Designing an antibody Fv against a PadR regulator

An arginine on a strand, with acidic residues and a loop proline nearby, marks this site on a PadR family transcriptional regulator from Eubacteriales.

Target: MFDQAQLRKGTLEGCILKIIDREPTYGYAIATTLRDSGFADLTEGTLYPLLLRLERKGLIAAEYRAGSGGPSRKYYRLTPDGVQYLNEFTEAWQNASDTVNRILHDKEG

Starting binder: VH: QITLKESGPTLVKPTQTLTLTCTVSGFSVSIAGVHWIRQPPGKALEWLGVIYHNGEKYYNAAFMSRLTITKDNSKNQVVLTMNNMDPVDTATYYCARYSRYGFQFGYWGQGTLVTVSS VL: DIQMTQSPSSLSASVGDRVTITCKASQDIKKYLAWYQQKPGKAPKLLIYDASTRFTGVPDRFSGSGYGTDFTFTISSLQPEDIATYFCQQTFSTPPTFGQGTKLEIK

Predicted starting complex, target first:
């Protein structure tokens, strides 16, 4: 059986960065957006370690902030390094996707 | 290029319902929230509410009994409905979006003046 | 709700002058304060966020400082095109709330 976790590992971080790039957001909202976009079986056990890793790499920053009269939420936003990384990922993904599709579909390159 | 544009009636009679439409381009309302903010003539801006990309809605408590914010992803539009208008509700109404860097408003529509009078 | 109080409510200055406007929050909002410029009949334009960070494309004569409850906005050398109303917004919590504005005129 093909292990889809390996494919997700290479792509999911970029998707997370893109979601955060839209506007500051929090973990539950990111998870919901990823599931609605096609990662239907995404678990919290997969998402939160990735958010922590992105934060440790300095690609996202998190702050606890009081919201709409409720408890504080952990909001994420991209750092300047995170914006640069997202741009590089987007180009790299396009190139990789084109290369893989050429091979899988027996296209002349 | 992100743009927002408000449209709707410019004159409303007291007790009537105001309906304003924010038409968005350069991004989808399915990916970012749209806020409504008004400015009475010569006064401070007042935040009215938001509808986020996932459909969650939050309203300023001062207005929540009279407000409804809805959206249509296929038309890329957000609609404000405000019941029981009063002359004190005369204001320029804006739709707006957060900047990527925080909870400040980096993108604004041009605004539409709504006058409430008999 | 967090109340934002600006001073002065209006001021007149000459081209080249240093202009200072203050904004006070009714409670600690840390650095979460934005400044806007609004010209008559136009939408607000974001100048400063997080108290001191200039937004993209904003000239460096515009600056901000402060933390907690007391914030300052400065135009280092007033230009003719800077005639506008300036106001702060706390970005700390919902509902976002705005100062009443400072109307800036050229002598």
């Amino acid at each position: 059986m093909f292990d889809q976790a390996q494919l997700r590992k290479g792509t999911l971080e970029g998707c997370i960065l893109k979601i955060i790039d839209r506007e500051p957001t929090y973990g539950y909202a990111i998870a919901t957006t990823l599931r609605d976009s096609g990662f239907a079986d995404l678990t919290e056990g997969t998402l939160y370690p990735l958010l922590l890793r992105l934060e440790r790499k300095g690609l996202i920053a998190a702050e606890y902030r009081a919201g709409s009269g409720g408890p504080s939420r952990k909001y994420y936003r991209l750092t300047p390094d995170g914006v640069q990384y997202l741009n590089e990922f987007t180009e790299a993904w396009q190139n990789a996707s084109d290369t893989v599709n050429r091979i899988l579909h027996d296209k002349e390159g | 290029q992100i743009t927002l544009k408000e449209s709707g009636p410019t004159l409303v009679k007291p007790t009537q319902t105001l309906t304003l439409t924010c038409t968005v381009s350069g991004f989808s309302v399915s990916i970012a929230g749209v806020h409504w903010i008004r400015q009475p003539p010569g006064k401070a801006l007042e935040w009215l509410g938001v509808i986020y990309h996932n459909g969650e809605k939050y309203y300023n408590a001062a207005f929540m009994s009279r407000l409804t914010i809805t959206k249509d992803n296929s038309k890329n539009q957000v609609v404000l409905t405000m019941n029981n208008m009063d002359p004190v509700d005369t204001a320029t109404y804006y739709c707006a979006r957060y900047s990527r860097y925080g909870f400040q408003f980096g993108y604004w529509g041009q605004g539409t003046l709504v006058t409430v009078s008999s | 709700d967090i109340q934002m109080t600006q001073s002065p409510s209006s001021l007149s200055a000459s081209v080249g002058d240093r202009v200072t406007i203050t904004c006070k929050a009714s409670q600690d909002i840390k650095k979460y304060l934005a400044w806007y410029q609004q010209k008559p009949g136009k939408a607000p334009k974001l100048l400063i966020y997080d108290a001191s960070t200039r937004f993209t494309g904003v000239p460096d004569r515009f600056s901000g400082s402060g933390y907690g409850t007391d914030f300052t906005f400065t135009i280092s050398s007033l230009q003719p095109e800077d005639i506008a109303t300036y106001f702060c917004q706390q970005t700390f919590s919902t509902p976002p709330t705005f100062g009443q504005g400072t109307k800036l005129e050229i002598k």

All structures and outcomes here are computed predictions, unverified by measurement. Numbering is sequential along each chain. Binder residues are marked VH or VL, and all others belong to the target. Each variant is made from the incumbent, the best design so far.

1. Should VH Gly33 to Val with VH Glu56 to Ile bind worse than the starting design? The glycine backbone hydrogen-bonds to Glu23, and the glutamate to Tyr26. Result: Yes, predicted binding is far worse. No reliable pose emerges. Crowding near Glu23 or loss of the Tyr26 bond could be responsible.

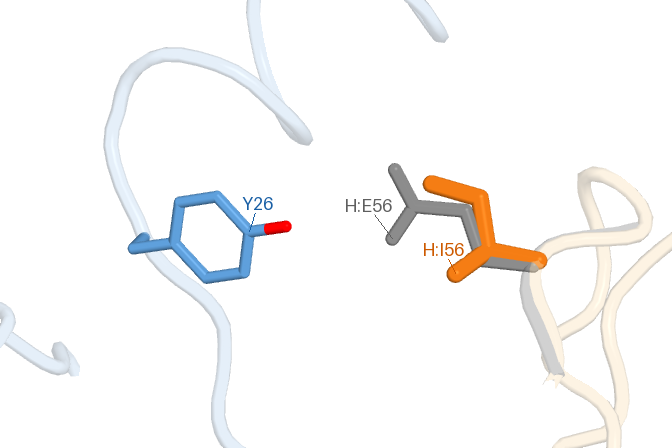
VH Glu56 (gray) to Ile (orange), laid onto the earlier pose beside target Tyr26 (blue). The close-ups each come from a single predicted structure, whose polar contacts are dashed; the discussion ignores those that don't recur across predictions.

2. Do VH Gly33 to Arg, VH Glu56 to Trp and VH Tyr58 to Gln enhance predicted affinity? The first two bond to Glu23 and Tyr26, while the tyrosine grazes Ser68 and Arg73. Result: No, it is greatly diminished. The binder again lacks a dependable placement, suggesting that VH Gly33, VH Glu56 or both help seat it.

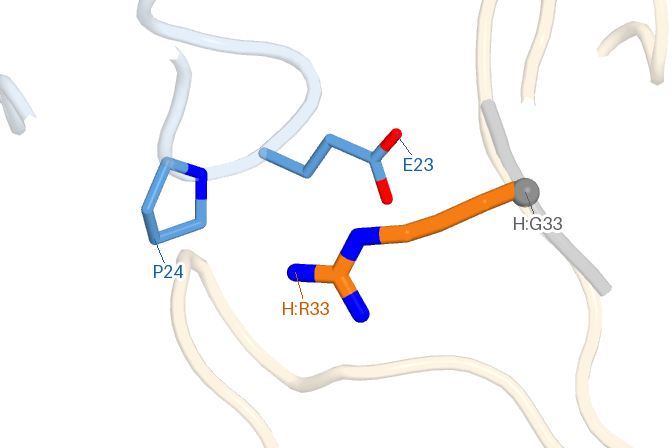
VH Gly33 to Arg, overlaid on the earlier pose near Glu23 and Pro24.

3. Is predicted binding lost with VH Ile31 to Asp and VH Tyr101 to Thr? The isoleucine rests against Arg22, and the tyrosine brushes Pro24 and Arg77. Result: No, it improves, making this the incumbent. In a shifted pose, the aspartate forms a salt bridge with Arg22, while the threonine meets Thr79 and Pro80 and bonds through its backbone to Arg77. Charge pairing and a more compact side chain may both help.

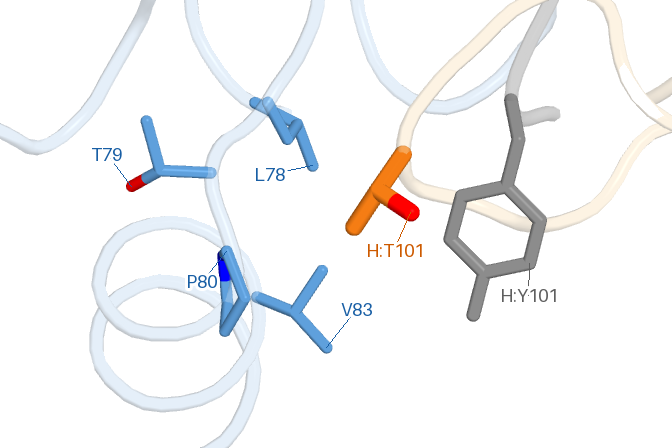
VH Tyr101 to Thr, with Leu78, Thr79, Pro80 and Val83.

4. VH His53 to Tyr with VH Gln104 to Ala: keep or toss? The histidine lies against Arg22 and hydrogen-bonds to Glu23; the glutamine has no steady contact. Result: Toss; predicted binding worsens sharply. Without a trustworthy pose, contacts cannot explain why.

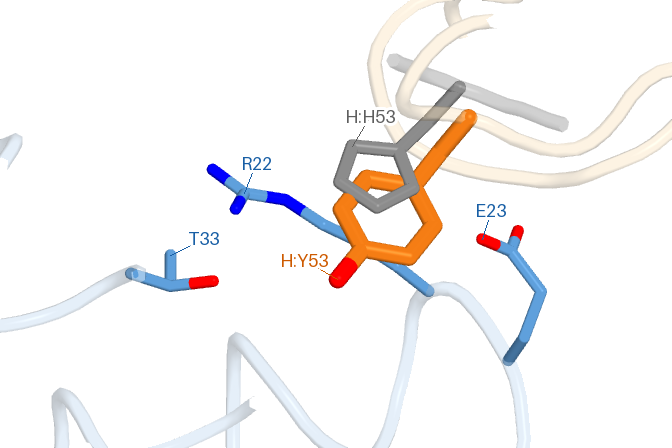
VH His53 to Tyr, placed on the earlier pose beside Arg22, Glu23 and Thr33.

5. Should VH Tyr58 to Leu with VL Asp50 to Trp bind worse than the incumbent? The tyrosine leans on Ser68, and the aspartate forms a salt bridge with Arg77. Result: Yes, far worse in the model. The leucine loses Ser68, and the tryptophan packs against and hydrogen-bonds to Glu63. Arg77 gains bonds to the VH backbone, but these apparently cannot replace the lost charge pair and packing.

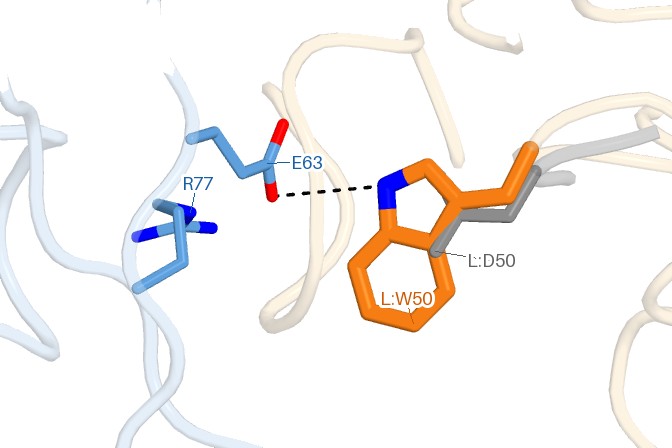
VL Asp50 to Trp, with Glu63 and Arg77.

6. Do VH Arg100 to Tyr and VL Thr91 to Tyr enhance predicted affinity? The arginine pairs with Asp21, touches Val83 and hydrogen-bonds to Asn87; the threonine backbone bonds to Arg65. Result: No, it is diminished. In a different pose, VH Tyr100 bonds through its backbone to Thr79 and Asp81, while VL Tyr91 has no lasting contact. Either substitution may remove an anchor.

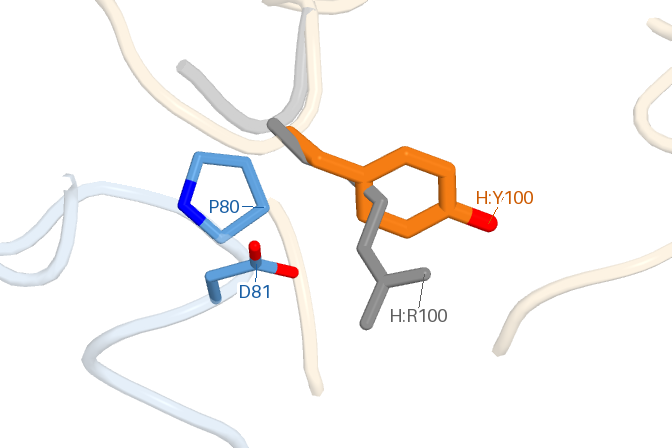
VH Arg100 to Tyr near Pro80 and Asp81, with the old binder laid onto the new pose.

7. Is predicted binding lost with VH His53 to Tyr, VL Lys30 to Asn and VL Tyr32 to Leu? The histidine contacts Arg22 and Glu23, the lysine skims Tyr64, and the tyrosine hydrogen-bonds to Glu63. Result: No, it strengthens, and all three carry forward. VH Tyr53 and VL Leu32 retain the packing without the hydrogen bonds, and VL Asn30 still skims Tyr64. The gain may be indirect, since new salt bridges join VH Asp31 to Lys18 and VL Lys31 to Glu63.

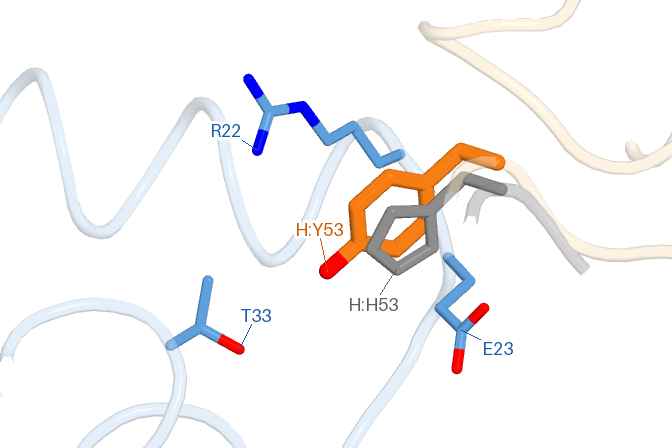
VH His53 to Tyr, with Arg22, Glu23 and Thr33.

8. VH Tyr52 to Lys with VH Gln104 to Ala: keep or toss? The tyrosine sits against Glu23, and the glutamine has no stable target partner. Result: Keep; predicted binding improves, giving a new incumbent. The lysine forms a salt bridge with Glu23, a plausible contribution, though the alanine could act indirectly despite lacking contacts. Both substitutions from variant 4 are now present, so their effect seems to depend on their surroundings.

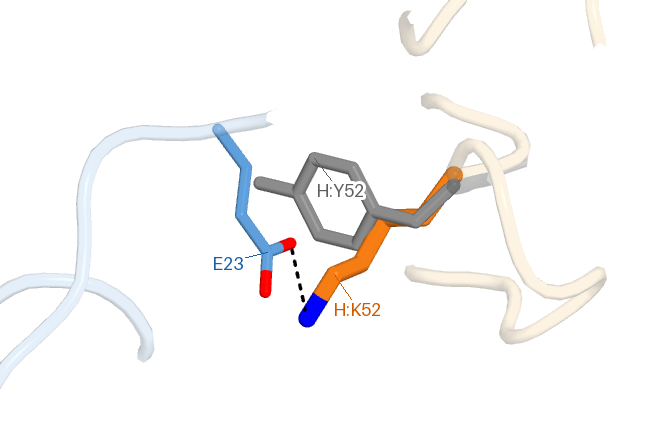
VH Tyr52 to Lys, with Glu23.

9. Should VH Ser99 to Asp with VH Arg100 to Tyr bind worse than the incumbent? The serine backbone bonds to Arg77, and the arginine engages Asp21, Val83 and Asn87. Result: Yes, much weaker binding is predicted, with no settled pose. Removing a positive charge and adding a negative one probably suits the Asp21 region poorly.

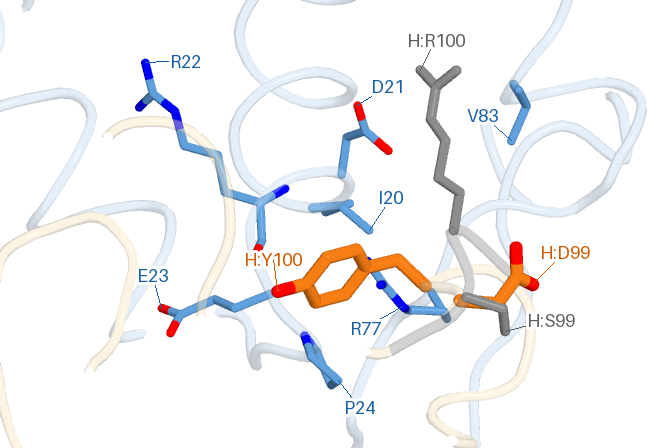
VH Ser99 to Asp and VH Arg100 to Tyr, overlaid on the earlier pose near Asp21, Arg77 and Val83.

10. Do VH Tyr58 to Ile, VH Thr101 to Asn and VL Asn30 to Arg enhance predicted affinity? The tyrosine contacts Ser68, the threonine meets Thr79 and Pro80, and the asparagine now bonds to the Tyr64 backbone. Result: No, it falls steeply. All three replacements make only glancing contact, and the links to Lys18 and Asn87 disappear, suggesting widespread loosening.

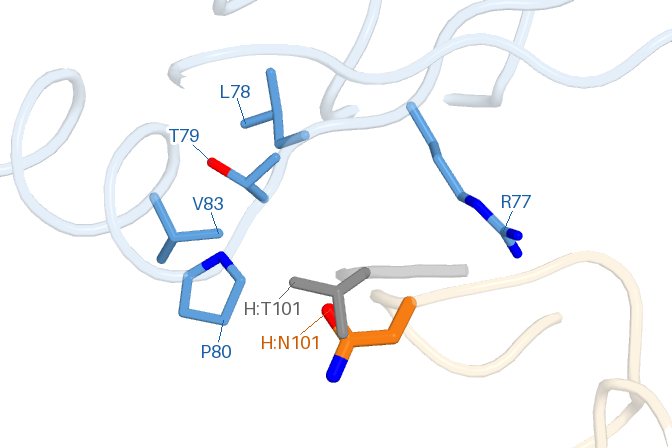
VH Thr101 to Asn, with Arg77, Leu78, Thr79 and Pro80.

11. Is predicted binding lost with VH Tyr98 to Phe, VH Thr101 to Glu and VL Lys31 to Ile? The tyrosine rests on Pro24, the threonine on Thr79 and Pro80, and the lysine pairs with Glu63. Result: Yes, it declines greatly. The phenylalanine and glutamate scarcely reach the target, while the isoleucine touches Glu63 but cannot balance its charge. Each loss may contribute.

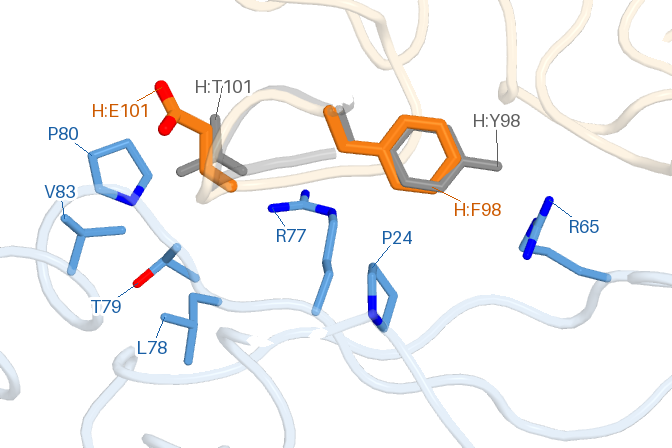
VH Tyr98 to Phe and VH Thr101 to Glu, with Pro24, Arg77, Thr79 and Pro80.

12. VH Asp31 to Ile with VH Ser99 to Thr: keep or toss? The aspartate bridges Lys18 and Arg22, and the serine backbone bonds to Arg77. Result: Toss; modelled binding is far weaker. The isoleucine merely brushes the two basic residues, and the threonine loses steady contact. The missing salt bridges probably matter, and threonine's branching may disturb the loop.

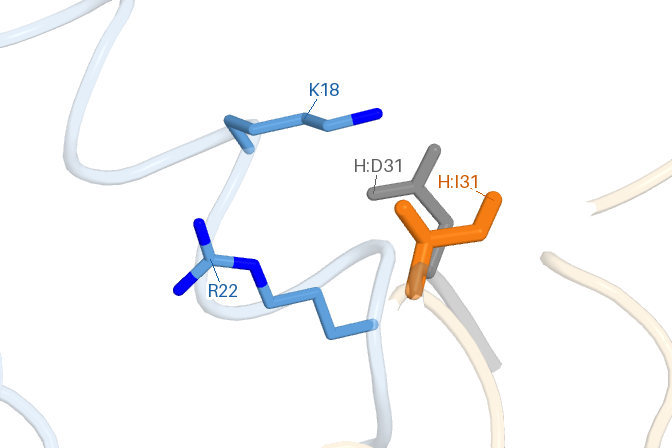
VH Asp31 to Ile, with Lys18 and Arg22.

13. Should VH Arg100 to Tyr with VH Gly102 to Ala bind worse than the incumbent? The arginine holds Asp21, Val83 and Asn87, while the glycine backbone bonds to Arg77. Result: Yes, far worse by prediction, with no credible pose. Every variant replacing this arginine changes or loses the pose, suggesting an anchoring role, although none replaces it alone.

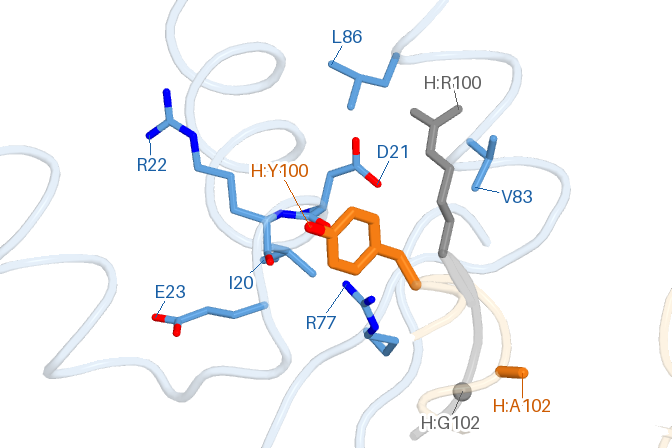
VH Arg100 to Tyr and VH Gly102 to Ala, placed on the earlier pose near Asp21, Arg77 and Val83.

14. Do VH Tyr53 to Trp and VH Thr101 to Phe enhance predicted affinity? The tyrosine lies on Arg22 and Glu23, and the threonine on Thr79 and Pro80. Result: No, it is much diminished. The larger rings keep those contacts and reach Thr33 and Val83 respectively, but neighbouring residues lose contacts with Pro24, Arg77 and Asn87. Extra bulk may displace the third VH binding loop.

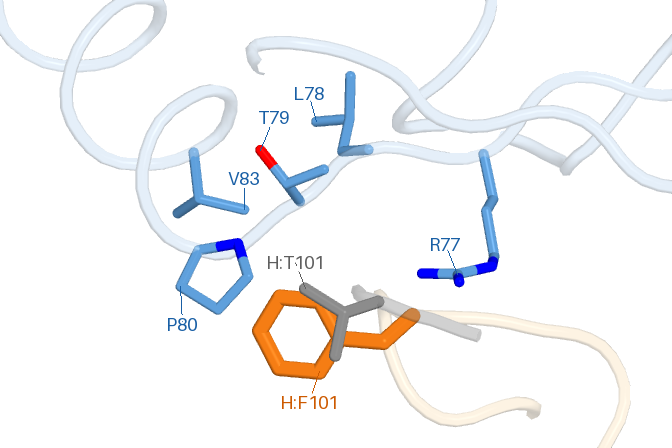
VH Thr101 to Phe, with Arg77, Thr79, Pro80 and Val83.

15. Is predicted binding lost with VH Tyr53 to Asp and VL Phe92 to Trp? The tyrosine covers Arg22 and Glu23; the phenylalanine touches Arg65 and Ala66 and shares backbone bonds with Ala66 and Gly67. Result: Yes, it drops sharply. The tryptophan keeps its contacts and adds Tyr64 and Ser72. The aspartate still touches Arg22 but sits close to Glu23, which loses its salt bridge to VH Lys52, so charge repulsion is a likely contributor.

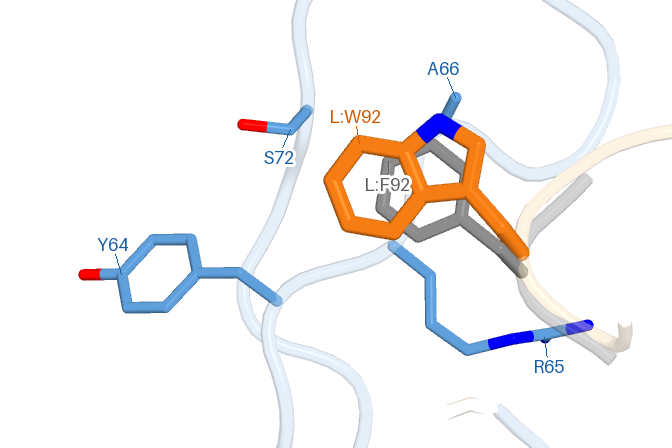
VL Phe92 to Trp, with Tyr64, Arg65, Ala66 and Ser72.

The best design is variant 8, predicted to bind far better than the start. It carries VH Ile31 to Asp, VH Tyr52 to Lys, VH His53 to Tyr, VH Tyr101 to Thr, VH Gln104 to Ala, VL Lys30 to Asn and VL Tyr32 to Leu.

Final binder: VH: QITLKESGPTLVKPTQTLTLTCTVSGFSVSDAGVHWIRQPPGKALEWLGVIKYNGEKYYNAAFMSRLTITKDNSKNQVVLTMNNMDPVDTATYYCARYSRTGFAFGYWGQGTLVTVSS VL: DIQMTQSPSSLSASVGDRVTITCKASQDINKLLAWYQQKPGKAPKLLIYDASTRFTGVPDRFSGSGYGTDFTFTISSLQPEDIATYFCQQTFSTPPTFGQGTKLEIK

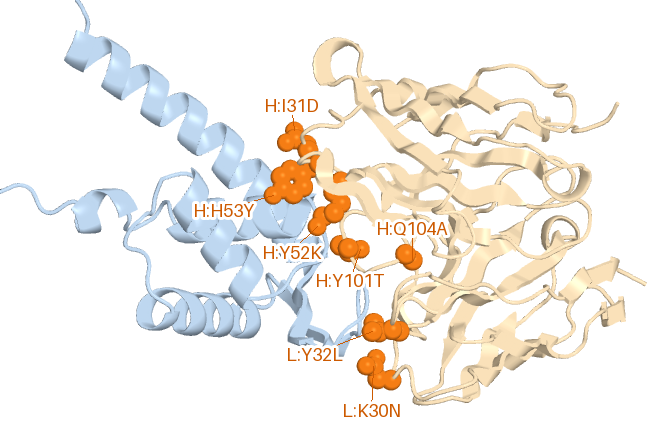
The final complex, with the target pale blue, the binder pale orange and substituted side chains as orange spheres.

What does this target want? No substitution is tested alone, so individual roles are inferred, but the predictions favor matched charges: VH Asp31 for Lys18 and Arg22, VH Lys52 for Glu23, VH Arg100 for Asp21 and VL Lys31 for Glu63. They also favor aromatic packing, with VH Tyr53 on Arg22 and Glu23, VH Tyr58 on Ser68, and VH Tyr98 and VH Phe103 around Pro24. Compact VH Thr101 suits Thr79 and Pro80. Small VH Ser99 and VH Gly102 offer their backbones to Arg77, while VL Thr91, VL Phe92 and VL Thr94 bond along Arg65 to Gly67.

The predictions argue against removing those charges, placing an acid beside Glu23, enlarging VH Thr101, or putting bulkier or hydrophobic residues in place of VH Gly33, VH Glu56 and VL Asp50.